Mutating a minibinder against an HK97 gp10 family phage protein

The starting design is a 93-residue minibinder that lays its beta sheet against strands of the target, an HK97 gp10 family phage protein from Chromatiaceae. All structures and binding effects described here come from computation, not measurement.

Target sequence: MSDTNVPAAMRAAGQGDESGTATESGLAGAGALIDRLVEESLGALAQDAHAAIERFQARLTDVGRDHPKSEWGKLGVRVRAQHSPQSTPGAFAVEWVSFTFAHGRAGRRCHTTYIPRGTGDRYQRAAFRAQARPWQIDLIMEAEETLGRIRAAARQLSQARVQLRSAARAVQAARACPAG

Starting design: MEEMYEQIKEILKELGLIEKEGEDGYIAFVLPLEDGYKKIIFLKYSKKDDSIDLVYVEEIDGGIFSIYNLIFQKSSNKTIEEIKEIIKKLLGL

The binder's Phe42, Val55, Val57, Ile64 and Ile67 cover a hydrophobic patch around the target's Phe99 and Phe101. Binder acids meet target arginines nearby: Asp53 pairs with Arg78, Glu59 with Arg108, and Glu23 and Asp24 with Arg109. The binder's first strand also makes backbone hydrogen bonds to Arg108.

The first mutant changes phenylalanine 65 to tyrosine, isoleucine 71 to asparagine and glutamine 73 to threonine. Per the model, binding moves neither up nor down to speak of. Asn71 and Thr73 gain hydrogen bonds to the target's Val79 backbone and His50, but those to its Gln57, Lys74 and Arg78 disappear, which may cancel the gain. The starting design remains the best design so far.

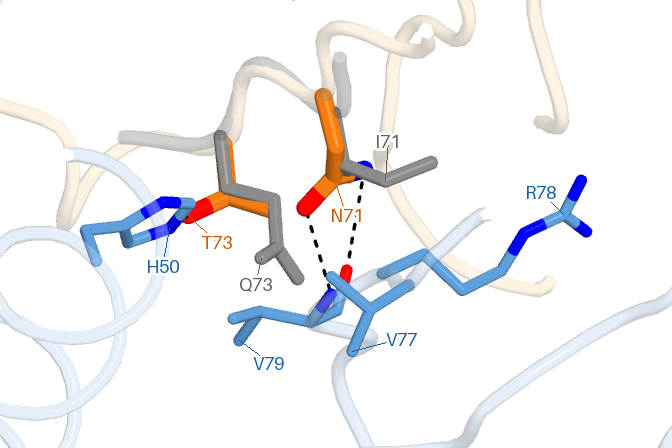
Glutamine 73 to threonine and isoleucine 71 to asparagine near target His50 and Val79, with old side chains gray, new ones orange and target residues blue. Throughout, dashed lines are the polar contacts of just the one model drawn; the text counts only contacts that most of the models share.

Next come glutamate 59 to alanine, asparagine 69 to glutamine and glutamine 73 to histidine. Benchmarked against the best design so far, this mutant ranks far lower for predicted binding. It has no reliable pose, though removing the acid that pairs with target Arg108 is a plausible cost.

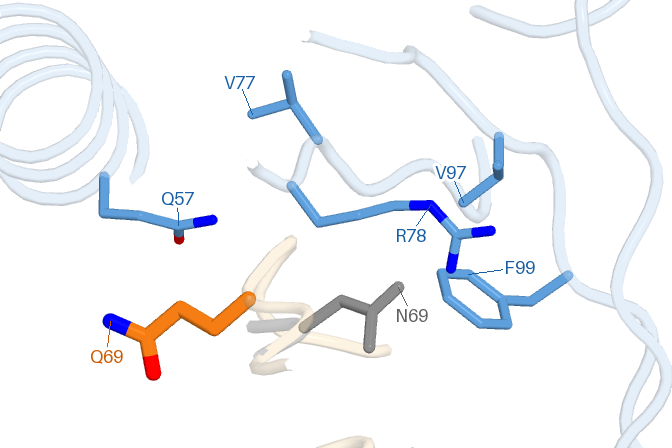
Asparagine 69 to glutamine, overlaid on the earlier pose near target Arg78 and Phe99.

Another mutant combines valine 57 to threonine, phenylalanine 65 to tyrosine and glutamine 73 to threonine. As far as predicted binding goes, the set is detrimental. Thr57 still touches target Phe101, but brings a hydroxyl to a greasy surface. That may be the cost, although this mutant also lacks the first one's Asn71.

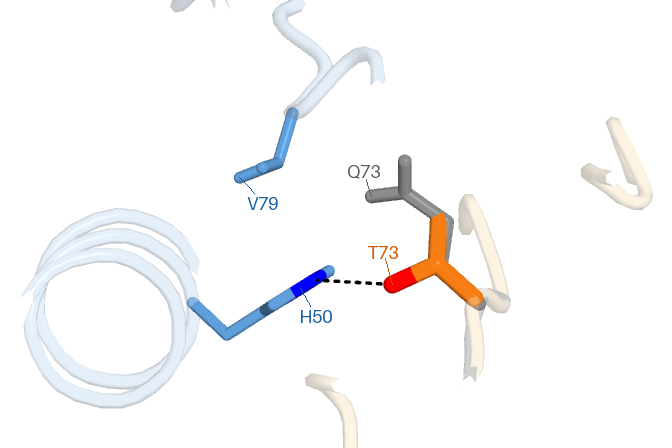
Glutamine 73 to threonine beside target His50 and Val79.

Phenylalanine 42 to serine, valine 57 to phenylalanine, isoleucine 64 to leucine and isoleucine 67 to valine may together render the binder far less potent at binding, the model suggests. No dependable pose emerges. All four positions originally touch target Phe101, so reshaping them at once probably spoils the fit.

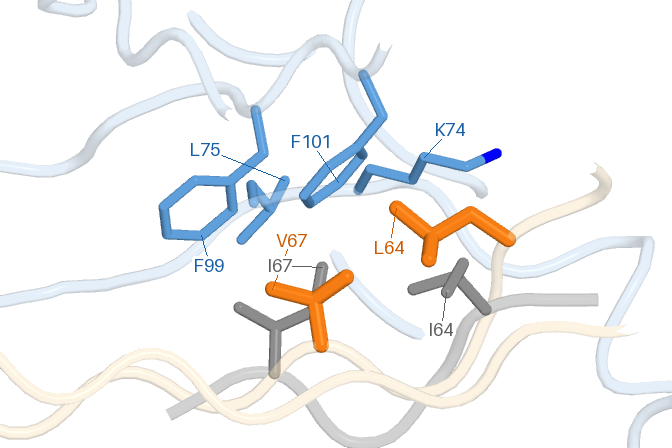
Isoleucine 67 to valine and isoleucine 64 to leucine near target Lys74, Phe99 and Phe101.

For this binder, combining tyrosine 26 to leucine, phenylalanine 42 to tyrosine and asparagine 69 to phenylalanine is predicted to hinder binding severely. The original residues touch the target's Cys110, Phe101 and Arg78, among others, but the mutant's placement is too uncertain to blame any one change.

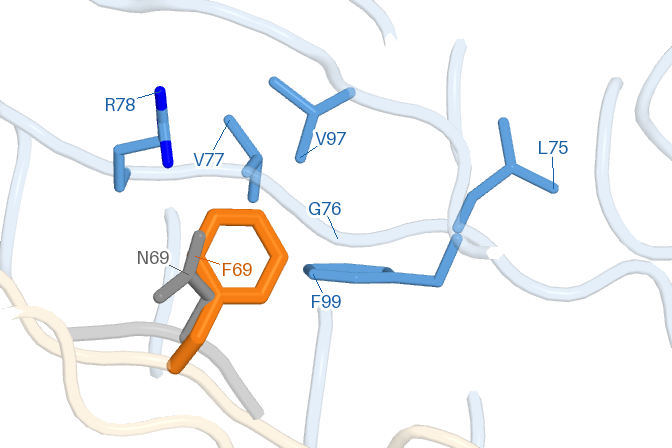
Asparagine 69 to phenylalanine, overlaid on the earlier pose near target Arg78 and Phe99.

In this binder, phenylalanine 65 to aspartate, asparagine 69 to tyrosine, isoleucine 71 to phenylalanine and glutamine 73 to glutamate leave predicted binding essentially unaltered. Tyr69 spreads over the target's Gly76, Val77, Arg78, Val97 and Phe99, so a ring can fit here. The pose shifts, however, and the backbone bonds to target Arg108 are lost, perhaps offsetting the new packing.

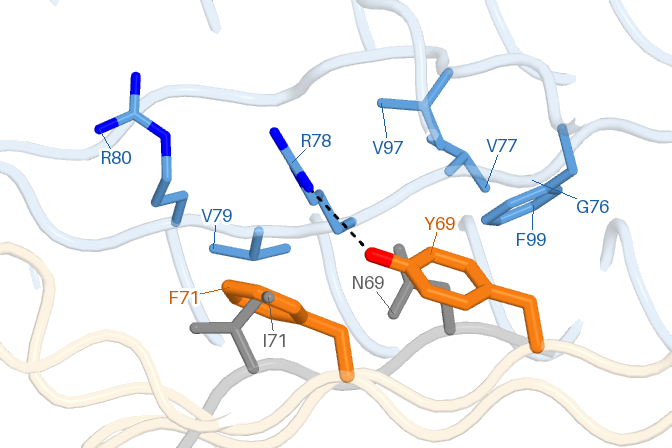
Asparagine 69 to tyrosine and isoleucine 71 to phenylalanine along target Gly76 to Arg80.

With glutamate 21 to methionine, glutamate 23 to threonine, isoleucine 64 to valine and glutamine 73 to aspartate, modelled binding stays about level. Position 23 loses its salt bridge to target Arg109, while the backbone bonds to Arg108 survive. The two glutamate side chains therefore look dispensable in this setting.

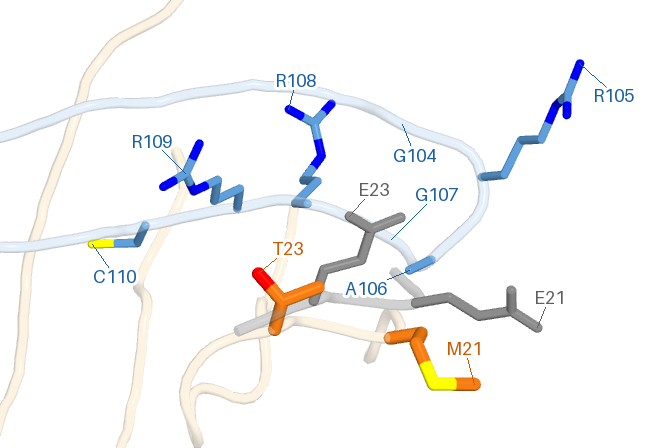
Glutamate 23 to threonine and glutamate 21 to methionine beside target Ala106 to Arg109.

The mutant carrying glutamate 21 to arginine, isoleucine 64 to lysine and isoleucine 71 to lysine ranks far below the best design so far for predicted binding. The model cannot place it with confidence. Repulsion is a likely reason, since the new positive charges would face the target's Arg108, Lys74 and Arg78.

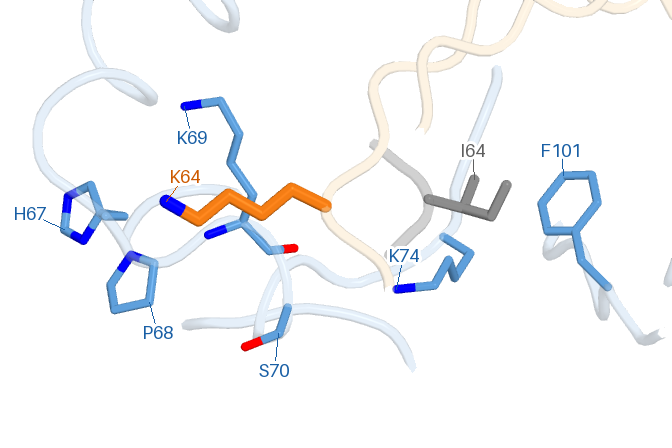
Isoleucine 64 to lysine, overlaid on the earlier pose near target Lys74 and Phe101.

Taken together, glycine 22 to methionine, isoleucine 40 to aspartate, aspartate 53 to glutamate and serine 75 to arginine are strongly detrimental to predicted binding. Asp40 gains a salt bridge to target Arg108 and Glu53 keeps the one to Arg78, yet backbone bonds to Arg108 and Lys74 are lost. The contacts do not clearly explain so large a drop.

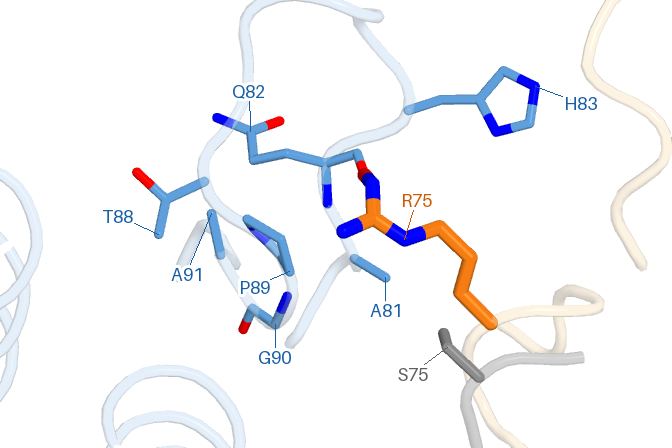
Serine 75 to arginine near target Ala81, Gln82 and His83.

Glutamate 23 to aspartate, aspartate 24 to glutamine, isoleucine 40 to aspartate and phenylalanine 42 to tyrosine may leave the binder less potent, by prediction. Tyr42 keeps the old ring's contacts, and Asp40 again pairs with target Arg108. Positions 23 and 24 both give up their salt bridges to target Arg109, which may outweigh that gain.

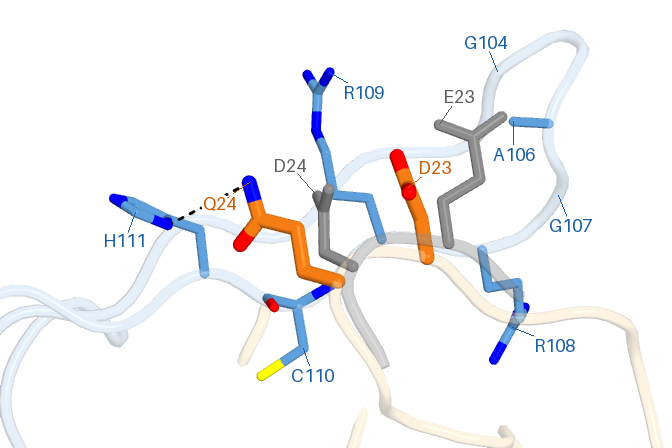
Glutamate 23 to aspartate and aspartate 24 to glutamine near target Arg109 and His111.

Combining glutamate 23 to glutamine, glutamate 59 to tyrosine, asparagine 69 to glutamine and serine 75 to phenylalanine is expected to hinder binding greatly. There is no trustworthy pose. Like the second mutant, this one loses Glu59 and carries Gln69, so the two suspects cannot be separated.

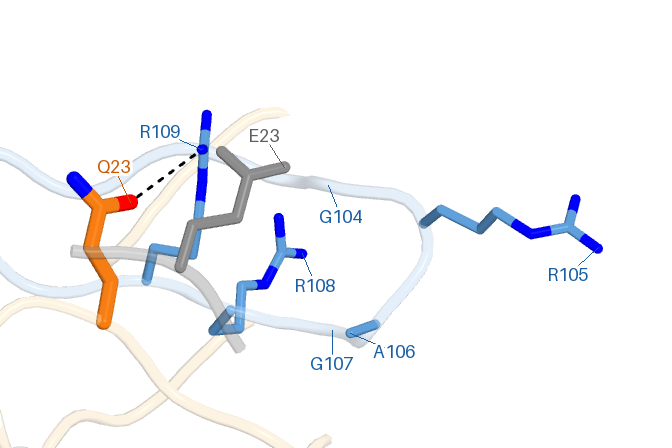
Glutamate 23 to glutamine near target Ala106, Arg108 and Arg109.

Aspartate 24 to leucine, phenylalanine 42 to valine, serine 66 to aspartate and serine 75 to alanine sharply reduce computed binding. The pose is again unresolved. Both mutants that remove the ring at 42 fare this way, hinting that it is needed against target Phe101, Arg108 and Cys110.

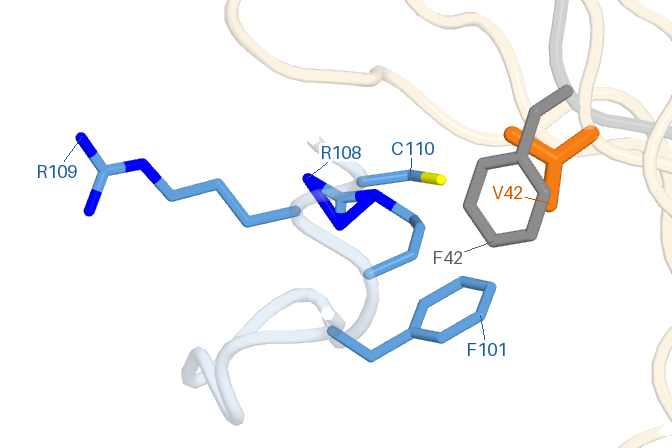
Phenylalanine 42 to valine facing target Phe101, Arg108 and Cys110.

After isoleucine 64 to leucine, isoleucine 71 to lysine, glutamine 73 to tyrosine and serine 75 to aspartate, modelled binding moves steeply downward. Leu64 still touches target Phe101, but Lys71 sits against target Arg78, and binder Asn69 stops packing there. This supports the idea that positive charge is unwelcome at 71.

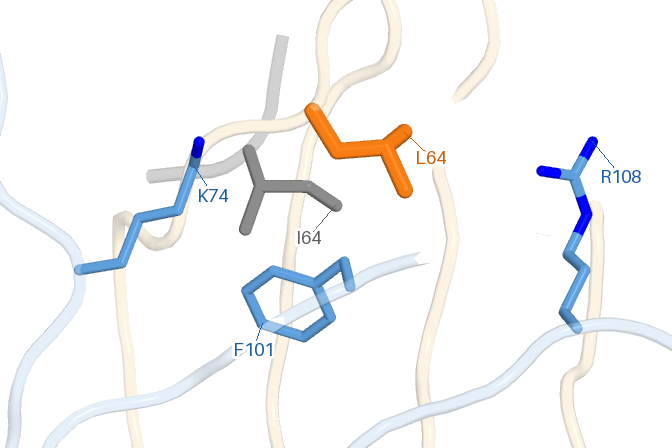
Isoleucine 64 to leucine near target Lys74, Phe101 and Arg108.

The mutant with tyrosine 26 to methionine, valine 30 to alanine, tyrosine 68 to isoleucine and serine 75 to alanine ranks about equally with the best design so far for predicted binding. Met26 and Ile68 keep their predecessors' contacts with target Cys110 and Gln57, and the other two positions hardly reach the target. These sites appear tolerant, and the starting design still stands.

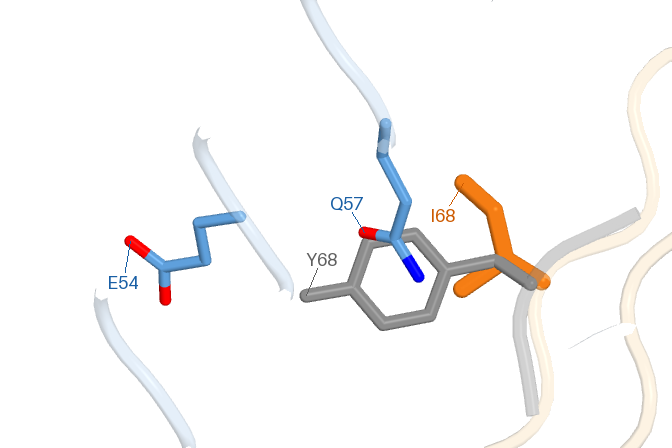
Tyrosine 68 to isoleucine beside target Glu54 and Gln57.

As a set, phenylalanine 65 to tyrosine, serine 66 to leucine, asparagine 69 to phenylalanine and isoleucine 71 to asparagine are beneficial for predicted binding. Ser66 only grazed the target's Trp72, whereas Leu66 packs on its Lys74, Leu75, Phe99 and Phe101, the surface binder Ile67 covered at the start. Phe69 trades a hydrogen bond to target Arg78 for broad packing from Gly76 to Arg78 and on Phe99. Better hydrophobic burial probably outweighs the lost backbone bonds to target Arg108. Phe69 also appeared in a poorly ranked mutant, so credit belongs to the combination. All four mutations carry forward into the new best design so far.

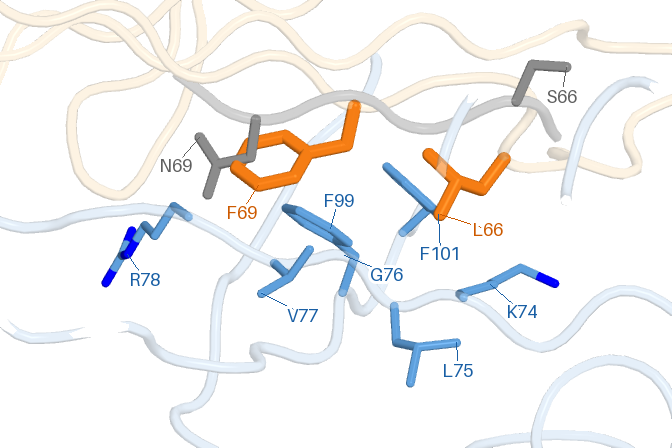
Asparagine 69 to phenylalanine and serine 66 to leucine against target Lys74 to Arg78, Phe99 and Phe101.

On that background, glutamate 58 to isoleucine, isoleucine 64 to leucine, leucine 66 to alanine and asparagine 77 to aspartate may render the binder far less potent, according to the model. Leu64 keeps its contacts, but Ala66 no longer reaches target Leu75 or Phe99. A salt bridge from position 58 to target Lys69 and a hydrogen bond from 77 to target Gln47 also vanish, so the cost may be shared. These mutations are dropped.

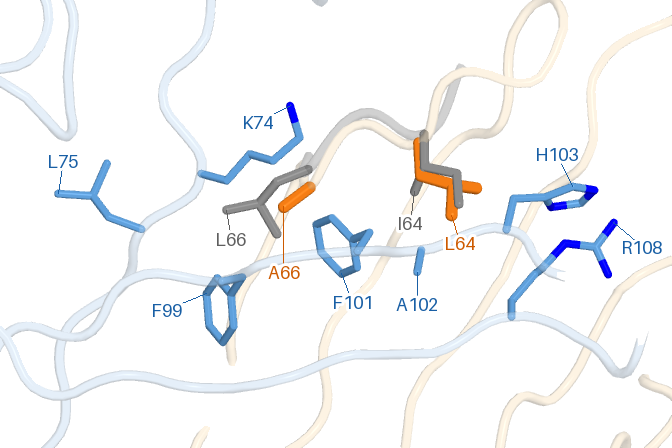
Leucine 66 to alanine and isoleucine 64 to leucine near target Leu75, Phe99 and Phe101.

On the same background, glutamate 23 to glycine, tyrosine 68 to alanine and glutamine 73 to threonine are predicted to help binding. Gly23 surrenders the salt bridge to target Arg109, but binder Glu21 takes it over, and binder Gly22 forms a backbone bond with target Cys110. Glycine's flexibility may let this strand settle differently. Ala68 loses touch with target Gln57, while Thr73 swaps a bond to the target's Val79 backbone for one to His50. Thr73 reached His50 in earlier mutants that brought no gain, so context seems to matter. All three mutations are kept.

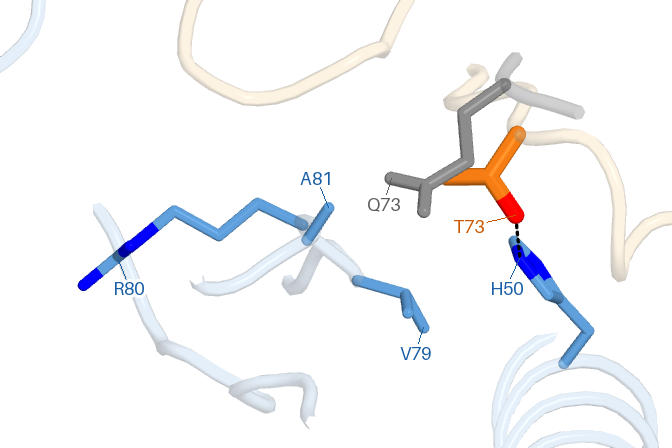
Glutamine 73 to threonine near target His50, Val79 and Arg80.

This mutant is the best design overall, with a confidently modelled interface and predicted binding far better than the start.

Final design: MEEMYEQIKEILKELGLIEKEGGDGYIAFVLPLEDGYKKIIFLKYSKKDDSIDLVYVEEIDGGIYLIAFLNFTKSSNKTIEEIKEIIKKLLGL

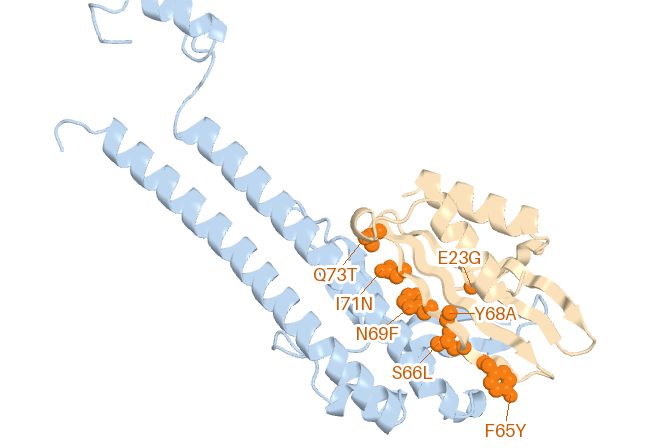
The whole final complex, with the target pale blue, the binder pale orange and side chains that differ from the start as orange spheres.

The predictions favor a hydrophobic center over the target's Phe99 and Phe101: a ring at binder position 42, valines at 55 and 57, isoleucine at 64, and leucine at 66 together with phenylalanine at 69. Around it they favor acids facing the target's arginines, with Glu21 at Arg109, Asp49 at Arg80, Asp53 at Arg78 and Glu59 at Arg108. Small polar side chains at 71 and 73 suit the target's Val79 backbone and His50, and glycines at 22 and 23 accompany backbone pairing with its Cys110. They disfavor positive charge near the target's Arg78, Lys74 and Arg108, shrinking binder positions 42 or 66, and giving up the acid at 59. Because every mutation was tried in company, these preferences are inferences from combinations.